The target is a Holdemania bacteriocin-protection protein of the YdeI/OmpD-associated family.

Target sequence: MMQIEGIIRDTPQPHLEFSAEAELPEGALIVMLKTMLFKQKAERKERGWTLELPAEACTLPMTEGTSVEIWLAPEANESLTQCPQALQEALLANRSAYYFFQLLDAEQRERIVRYAEQGAEEQRIRRIDKIIAMLYERRTL

Starting binder sequence: SKEDAKIKGPNEMKTAIALKLNGLFKLVLAAQKAALSKKQLKEVRRLKRDIKALISRLAKFGDFQDNAVFLQEVLMIIMSEIAQANEAQLQ

This is the structural model for those sequences.
């Protein structure tokens, strides 16, 4: 996590320009701009970085050329990318269960992934259905 | 907290969470400079508790579940950063 100074730009789209001494991760960053928190990928340019401002951030009174303080952190490692395909599909198909899964800590998510992967393959759908039902009821293993 | 209980709307909950997360982020910066005092560690625990409670309340509003998930991930990242920075100062 780092604190840096960025410059507001309007053209071609609303974005931040900033310098960073350290190399930034390839994935999306967690960005805090005043009281606004959002995820966005930083793009490397010739002499720095750019980061597009989402529509929510454009509601703040910020003008072209204004210097702003921002906070950057790498995105947390999401356990969803390590879920088996069938579990990923089941979570994406049940928005309520998916949101509760993401509210769990990493250890709780890992236990769920291991439960989905263990045992016989022919019982995997039944185990995933149990996981989805449990998550829908705001319970965990 | 008693002040947090007065917050009723989900947008006000988001604002309160963001302000408290900014408080935790300032404590990350403090931990990078020196080991946190007992008073500062108590504040970290209080802010974490208050943020978790507000996120849990925010998650009950269907239109705000994405916000609640995102804010939980931010809290976990900041808590990890505080612990790592503070532990490094104690070495």
């Amino acid at each position: 996590m780092m604190q840096i100074e960025g410059i507001i730009r309007d053209t071609p789209q609303p974005h931040l320009e900033f310098s960073a001494e350290a190399e930034l991760p390839e994935g999306a960053l967690i960005v805090m701009l005043k009281t606004m928190l959002f995820k966005q990928k930083a793009e490397r340019k010739e002499r720095g970085w750019t980061l597009e401002l989402p529509a929510e951030a454009c509601t703040l009174p910020m003008t072209e050329g204004t210097s702003v303080e921002i906070w950057l952190a790498p995105e947390a490692n999401e356990s969803l990318t390590q879920c088996p395909q069938a579990l990923q599909e089941a979570l994406l198909a049940n928005r309520s269960a998916y949101y509760f899964f993401q509210l769990l800590d990493a250890e709780q998510r890992e236990r769920i992934v291991r439960y989905a992967e263990q045992g016989a393959e022919e019982q995997r759908i039944r185990r995933i259905d149990k996981i989805i039902a449990m998550l829908y009821e705001r319970r965990t293993l | 907290s008693k002040e947090d209980a007065k917050i009723k709307g989900p947008n006000e909950m988001k604002t309160a969470i963001a302000l408290k997360l900014n408080g935790l982020f300032k404590l990350v910066l403090a931990a990078q400079k020196a080991a946190l005092s007992k008073k500062q560690l108590k504040e970290v625990r209080r802010l974490k508790r208050d943020i978790k409670a507000l996120i849990s309340r925010l998650a009950k509003f269907g239109d705000f579940q994405d916000n609640a998930v995102f804010l939980q991930e931010v809290l976990m990242i900041i808590m990890s950063e505080i612990a790592q920075a503070n532990e490094a100062q104690l070495q």

All complexes described here are computer models, and every binding outcome is predicted from them rather than measured.

## Mutant 1: positions 66 and 81

The starting binder is the first template, the design that receives mutations and serves as the comparison. It has no reliable placement on the target, so its contacts are unknown. In its fourth helix, changing aspartate 66 to phenylalanine and glutamate 81 to leucine is predicted to impair binding. The mutant cannot be placed either, leaving the result unexplained, and neither mutation is kept.

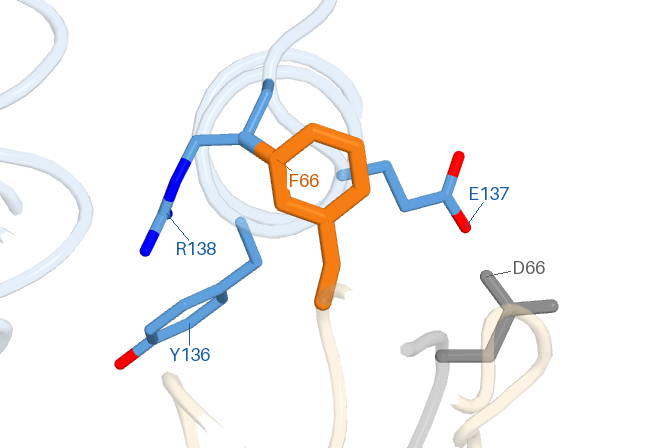
Aspartate 66 (gray) to phenylalanine (orange), with the old binder overlaid on the new pose near target Tyr136, Glu137 and Arg138 (blue). Throughout, dashed lines are the polar contacts of just the one model drawn; the description keeps to bonds found in a majority of the models.

## Mutant 2: position 76

Methionine 76 to arginine puts a long, positive side chain at a helix 4 position with no known partners. Predicted binding stays about the same. The binder's placement remains uncertain, and the template keeps Met76.

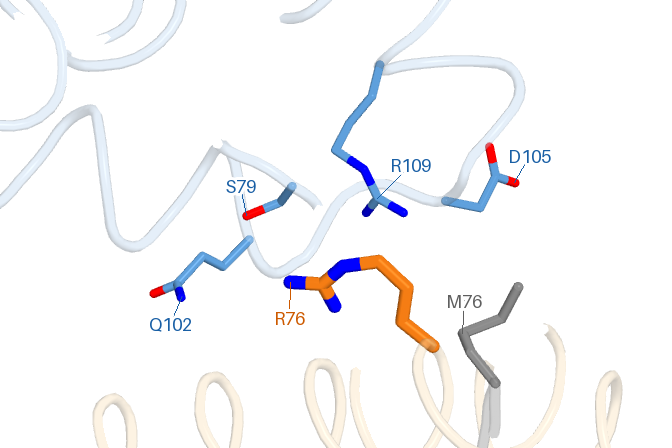
Methionine 76 to arginine, with target Ser79, Gln102, Asp105 and Arg109.

## Mutant 3: position 70

Phenylalanine 70 to isoleucine removes an aromatic ring from helix 4, where contacts are still undefined. This is predicted to impair binding, so Phe70 stays. The smaller, branched side chain may bury less surface, but there is no dependable complex to support that idea.

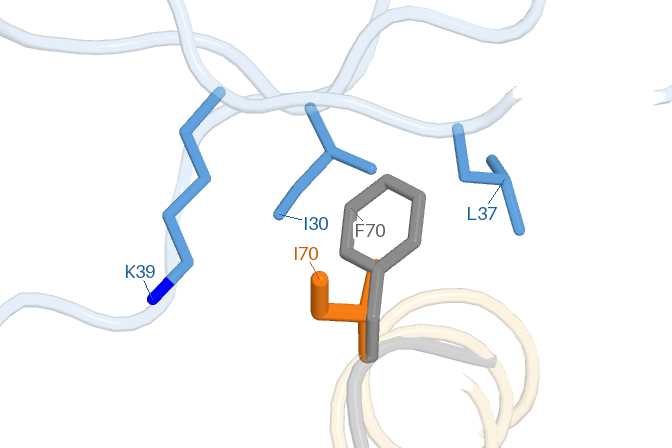
Phenylalanine 70 to isoleucine, with the old binder overlaid on the new pose near target Ile30, Leu37 and Lys39.

## Mutant 4: position 76

Methionine 76 to asparagine exchanges a flexible, nonpolar helix 4 residue, whose partners are unknown, for a short amide. The mutation is predicted to improve binding greatly, and this mutant becomes the template.

The binder now has a defined placement, with Asn76 hydrogen bonding to the backbone of target Leu104 and resting against target Asp105. Methionine is poorly suited to such a bond. Arginine can donate hydrogen bonds but made no difference, suggesting that short reach matters along with polarity.

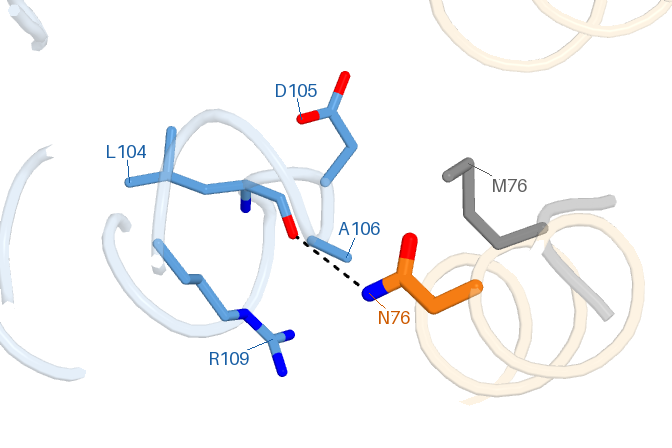
Methionine 76 to asparagine, with target Leu104, Asp105, Ala106 and Arg109.

## Mutant 5: position 19

Leucine 19 to lysine alters a helix 2 residue that only grazes target Thr35. Binding is predicted to be essentially unchanged. Lys19 makes the same glancing contact, while gains and losses elsewhere appear to balance. The position is probably peripheral enough to accept a charge. Leu19 is retained.

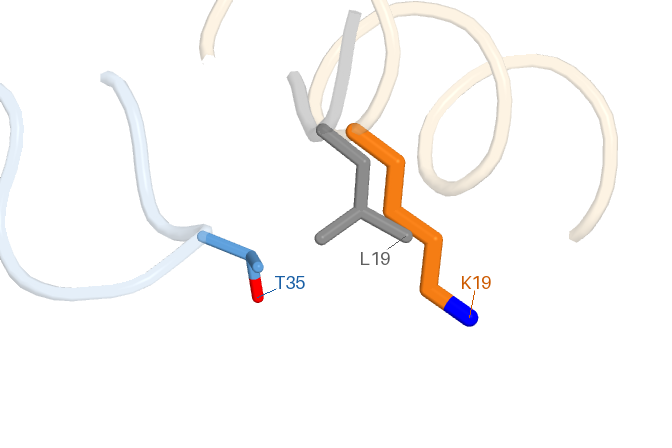
Leucine 19 to lysine, beside target Thr35.

## Mutant 6: positions 69 and 73

This mutant combines valine 69 to glutamate with glutamate 73 to lysine, both in helix 4. In the template, Val69 lies against target Tyr99 and Gln102, while Glu73 forms a salt bridge with target Lys39 near the negative target Glu75. The pair is predicted to impair binding severely and is dropped.

The binder no longer settles on the target. Burying a charge at 69 or facing Lys39 with another lysine could each be costly, but this mutant cannot separate them.

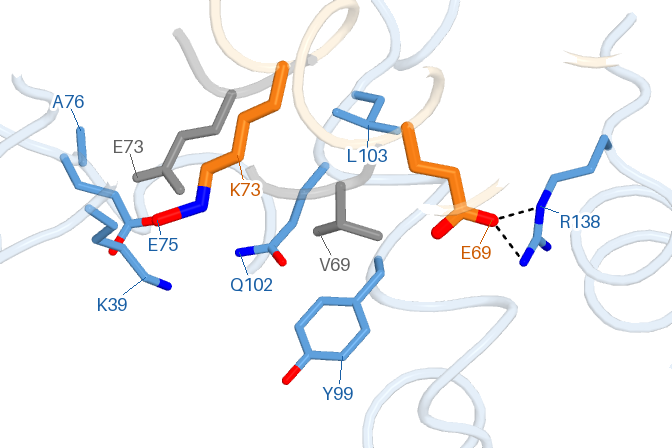
Valine 69 to glutamate and glutamate 73 to lysine, with target residues including Lys39, Glu75, Tyr99 and Gln102.

## Mutant 7: position 72

Glutamine 72 to glutamate changes a helix 4 residue nestled against target Leu103 and Leu104. Predicted binding is greatly impaired, and Gln72 stays. No trustworthy complex remains. Because the two side chains have almost the same shape, charge is the likely cause: a carboxylate pays heavily for shedding water beside leucines.

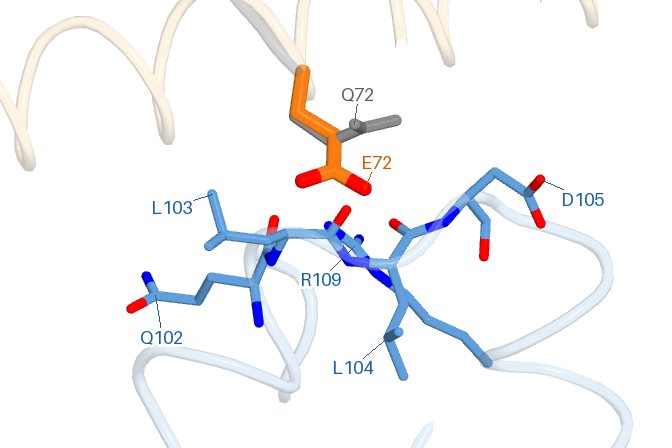
Glutamine 72 to glutamate, overlaid on the template's pose near target Leu103, Leu104 and Asp105.

## Mutant 8: position 25

Phenylalanine 25 to tryptophan enlarges a helix 2 ring that contacts target Met1, Met32, Leu37 and Trp71. The predicted effect on binding is neutral. Trp25 keeps these partners except Leu37, so the nonpolar patch seems to accept either aromatic residue. Elsewhere, binder Glu73 switches its salt bridge from target Lys39 to Arg109. The template keeps Phe25.

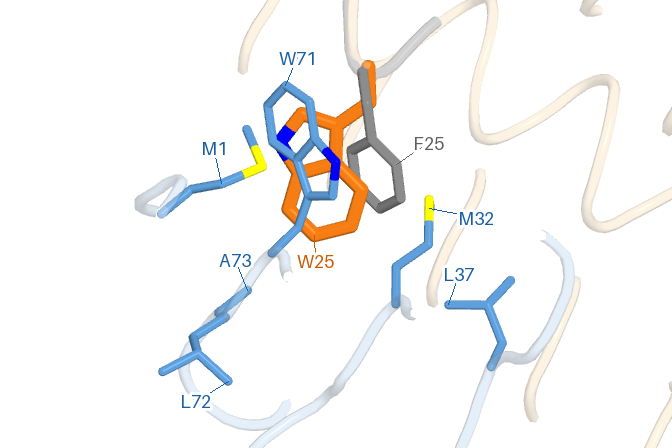
Phenylalanine 25 to tryptophan, with target residues including Met1, Met32, Leu37 and Trp71.

## Mutant 9: positions 5 and 69

Alanine 5 to aspartate accompanies valine 69 to glutamate. Ala5, in helix 1, has no consistent partner, whereas Val69 touches target Tyr99 and Gln102. Together the mutations are predicted to impair binding sharply, and neither is kept. The binder's placement becomes uncertain again. Suspicion falls on Glu69, shared with mutant 6, although an effect of Asp5 cannot be excluded.

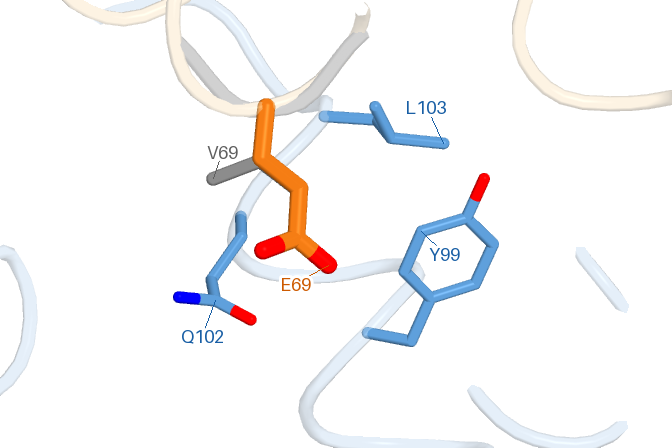
Valine 69 to glutamate, overlaid on the template's pose near target Tyr99, Gln102 and Leu103.

## Mutant 10: position 72

Glutamine 72 to serine shortens the side chain lying against target Leu103 and Leu104. This is predicted to impair binding, so Gln72 remains.

Ser72 touches Leu103 and hydrogen bonds to its backbone but no longer reaches Leu104, and binder Asn22 loses its bond to target Trp71. A new hydrogen bond evidently need not repay lost contacts. Taken with the glutamate result, this suggests that the position needs both length and neutrality.

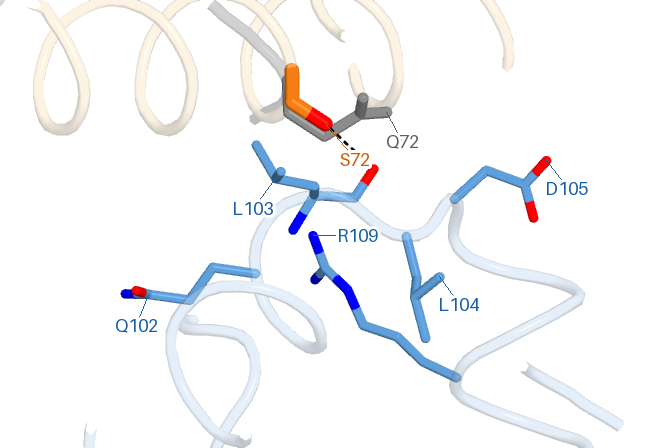
Glutamine 72 to serine, with target residues including Gln102, Leu103 and Leu104.

## Mutant 11: position 25

Phenylalanine 25 to aspartate puts a small acid where the ring meets target Met1, Met32, Leu37 and Trp71. The models predict a large impairment of binding, and the mutation is discarded. The binder loses its defined position. Since tryptophan was tolerated, this patch probably needs a broad nonpolar surface, which aspartate cannot supply.

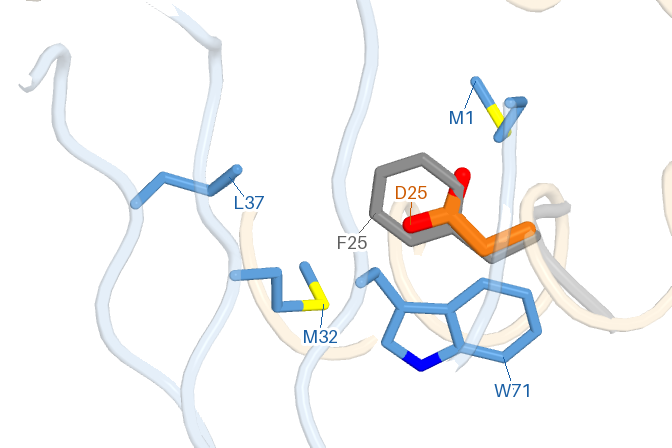
Phenylalanine 25 to aspartate, overlaid on the template's pose near target Met1, Met32, Leu37 and Trp71.

## Mutant 12: position 69

Valine 69 to glutamate now appears alone, at the contact with target Tyr99 and Gln102. It is predicted to impair binding severely and is not kept.

The binder shifts, Glu69 finds no lasting partner, and binder Lys48 and Lys52 in helix 3 lose their salt bridges to target Asp105. A charge seems unwelcome where valine was packed. This mutation could account for mutants 6 and 9, though that does not make its companions harmless.

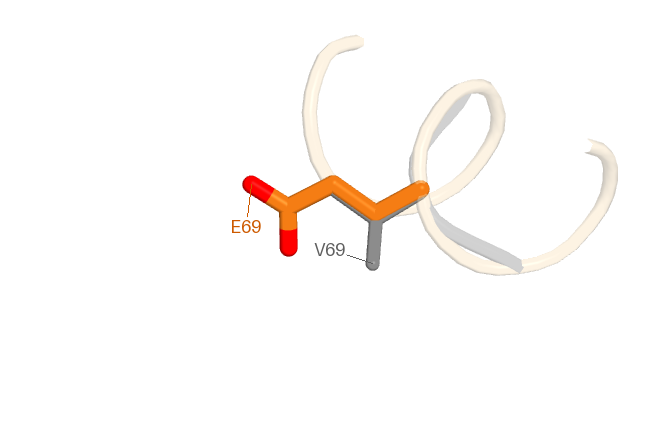
Valine 69 to glutamate, with the old binder overlaid on the new pose and no target residue near enough to draw.

## Mutant 13: position 77

Isoleucine 77 to valine trims a carbon from a helix 4 residue touching target Ile30, Glu75 and Ala76. The change is predicted to improve binding and joins Asn76 in the template.

Val77 keeps Ile30 and Ala76 as neighbors. Binder Gln32 and Glu73 gain hydrogen bonds to the target backbone at Met1 and Ala76, respectively, although binder Leu21 and Phe70 give up some packing. The smaller side chain may let the surfaces settle closer together.

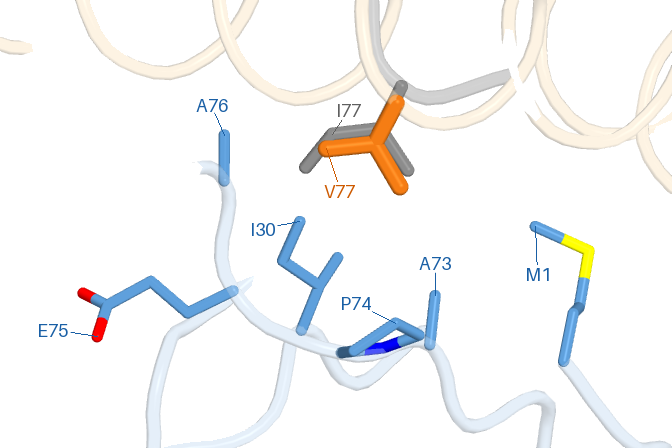
Isoleucine 77 to valine, with target residues including Ile30, Pro74, Glu75 and Ala76.

## Mutant 14: positions 78 and 81

Isoleucine 78 to threonine and glutamate 81 to glutamine come together in helix 4. Ile78 has no regular partner, while Glu81 touches target Met1 and hydrogen bonds to its backbone. Predicted binding improves, and both mutations enter the template.

Thr78 just brushes Met1. Gln81 preserves the backbone bond and now leans on target Pro74. A neutral amide may be easier to bury there than an acid, but neither mutation can be credited alone.

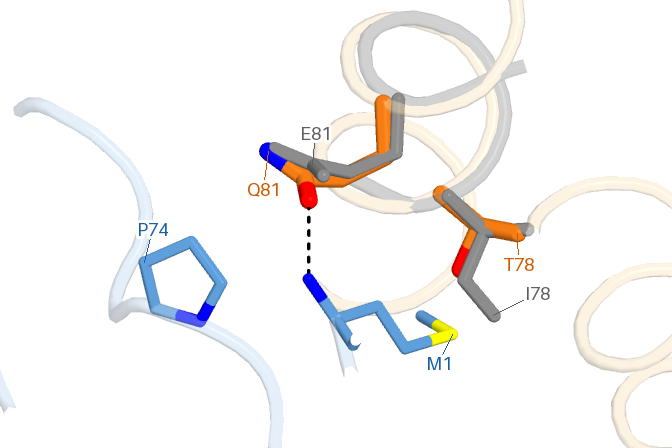
Isoleucine 78 to threonine and glutamate 81 to glutamine, with target Met1 and Pro74.

## Mutant 15: positions 70 and 81

Phenylalanine 70 to tryptophan is paired with glutamine 81 to leucine. Phe70 lies across target Leu37, Phe38 and Lys39, and Gln81 bonds to the backbone of target Met1 beside Pro74. The combination is predicted to impair binding greatly, so the template stands.

Trp70 exchanges target Leu37 for Ile30 and Glu75, while Leu81 touches Met1 without the hydrogen bond. Binder Glu73 loses target Lys39, and binder Asn76 loses its bond to target Leu104. Added bulk, the missing amide or both may unseat helix 4.

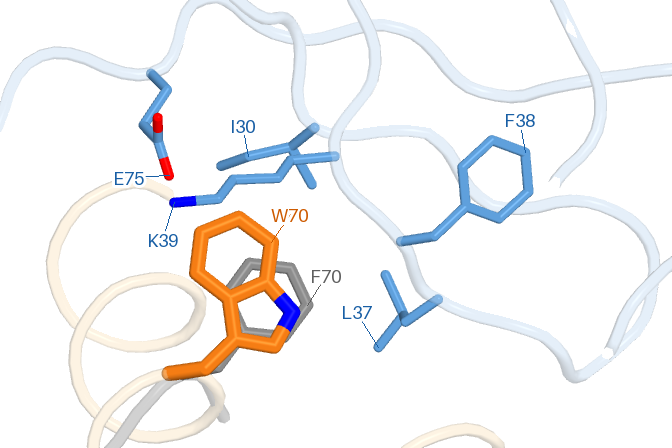
Phenylalanine 70 to tryptophan, with target Ile30, Leu37, Phe38, Lys39 and Glu75.

## Mutant 16: position 73

Glutamate 73 to leucine removes a charge that sits near target Glu75, pairs with target Lys39 and accepts a backbone hydrogen bond from target Ala76. Binding is predicted to be strongly impaired, and Glu73 stays.

Leu73 touches target Glu75 and Asn77 but can make neither polar interaction, and binder Val77 parts from target Pro74 and Ala76. Glutamate's bonds apparently outweigh any repulsion from the neighboring acid.

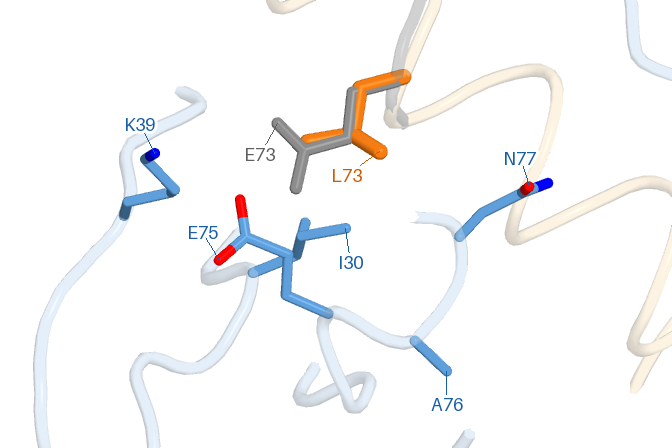
Glutamate 73 to leucine, with target Ile30, Lys39, Glu75, Ala76 and Asn77.

## Mutant 17: position 69

Valine 69 to glutamate is applied to the updated template, where Val69 still meets target Tyr99 and Gln102. It is predicted to impair binding and is set aside.

Glu69 again lacks a stable partner. Binder Lys48 and Lys52 lose contacts with target Asp105, Lys52 pairs with target Glu89, and binder Gln72 and Asn76 reach target Gln85. These new partners suggest that the binder moves rather than burying the charge.

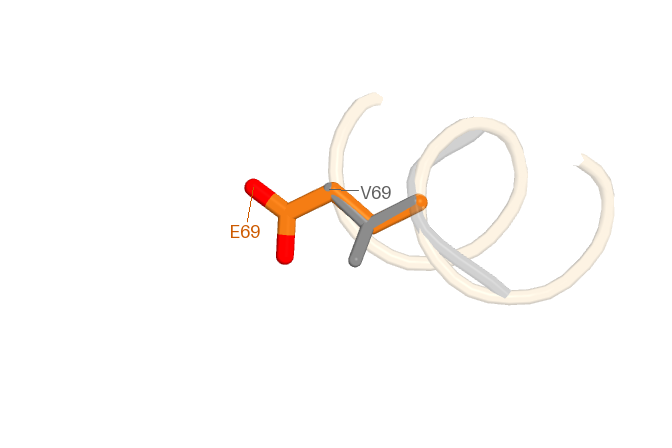
Valine 69 to glutamate, with the old binder superimposed on the new pose and no target residue within drawing range.

## Mutant 18: position 22

Asparagine 22 to leucine replaces a helix 2 amide that hydrogen bonds to target Trp71. Little change in binding is predicted. Leu22 sits against target Met32 and Trp71, so nonpolar contact plausibly compensates for the lost bond. The template keeps Asn22.

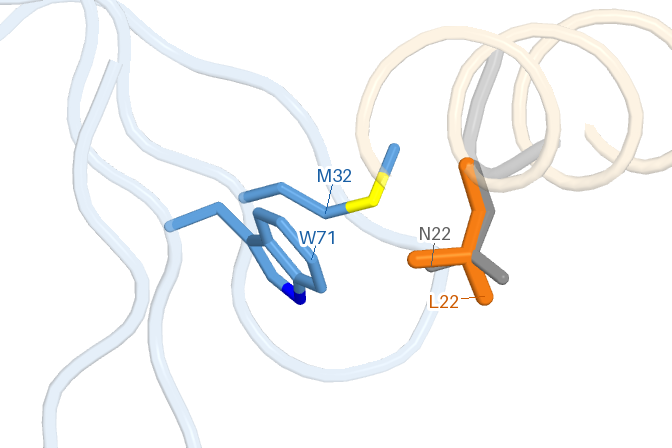
Asparagine 22 to leucine, with target Met32 and Trp71.

## Mutant 19: positions 22 and 69

Asparagine 22 to tryptophan comes with valine 69 to histidine. Asn22 bonds to target Trp71, and Val69 contacts target Tyr99 and Gln102. This mutant is predicted to impair binding severely and is not carried forward.

Trp22 contacts target Met32 and Trp71 and bonds to the backbone of target Lys34, while His69 only skims target Tyr99 and Leu103. Binder Lys26 loses Trp71, and binder Lys48 loses target Asp105. A poor fit for polar histidine would agree with the glutamate results, but tryptophan's bulk may also contribute.

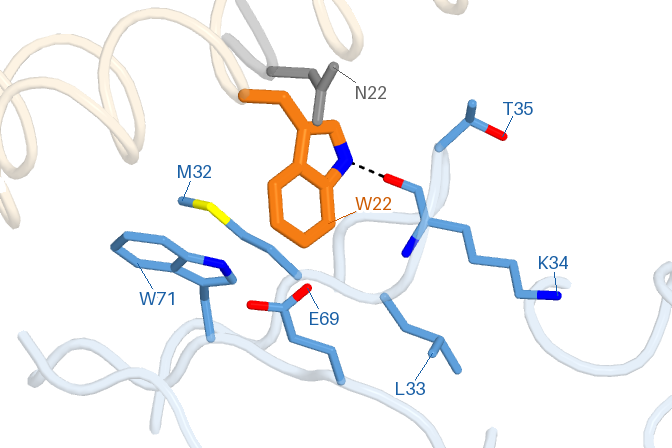
Asparagine 22 to tryptophan, with target residues including Met32, Lys34 and Trp71.

## What the predictions favor

The best design is mutant 14, which carries methionine 76 to asparagine, isoleucine 77 to valine, isoleucine 78 to threonine and glutamate 81 to glutamine. Its interface is modeled with confidence, and it is predicted to bind far better than the start.

Final binder sequence: SKEDAKIKGPNEMKTAIALKLNGLFKLVLAAQKAALSKKQLKEVRRLKRDIKALISRLAKFGDFQDNAVFLQEVLNVTMSQIAQANEAQLQ

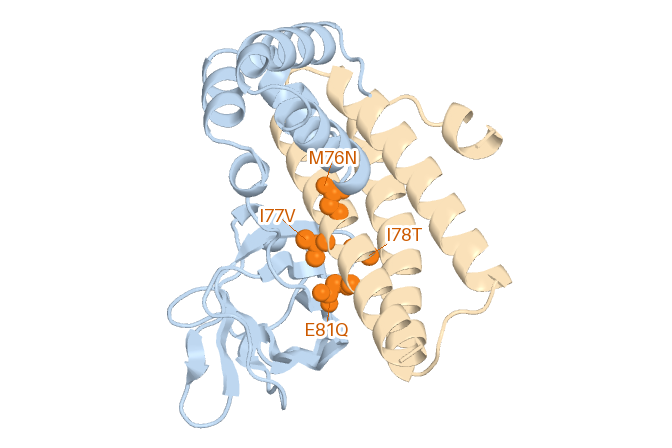
The final complex, with the target pale blue, the binder pale orange and side chains that differ from the start as orange spheres.

Binder helix 4 carries much of the modeled interface. Along the target's stretch from Tyr99 to Leu104, the predictions favor a small nonpolar valine at binder position 69, a neutral glutamine at 72 and a short asparagine at 76 that bonds to the backbone. Toward the target's strands and its loop around Pro74, they favor phenylalanine at 70, glutamate at 73 to pair with target Lys39, and a compact valine at 77. Binder Thr78 and Gln81 are supported only as a pair.

Helix 2 is best served by an aromatic residue at 25 covering target Met1, Met32 and Trp71, while position 22 accepts asparagine or leucine, and position 19 leucine or lysine. In helix 3, Lys48 and Lys52 complement target Asp105, although no mutant tests them directly.

The predictions argue against acids at binder positions 25, 69 and 72, against shortening Gln72, and against trading the polar bonds of Glu73 for nonpolar contact. Overall, they favor uncharged side chains over this target's nonpolar patches, and polar groups of suitable length where its backbone is exposed.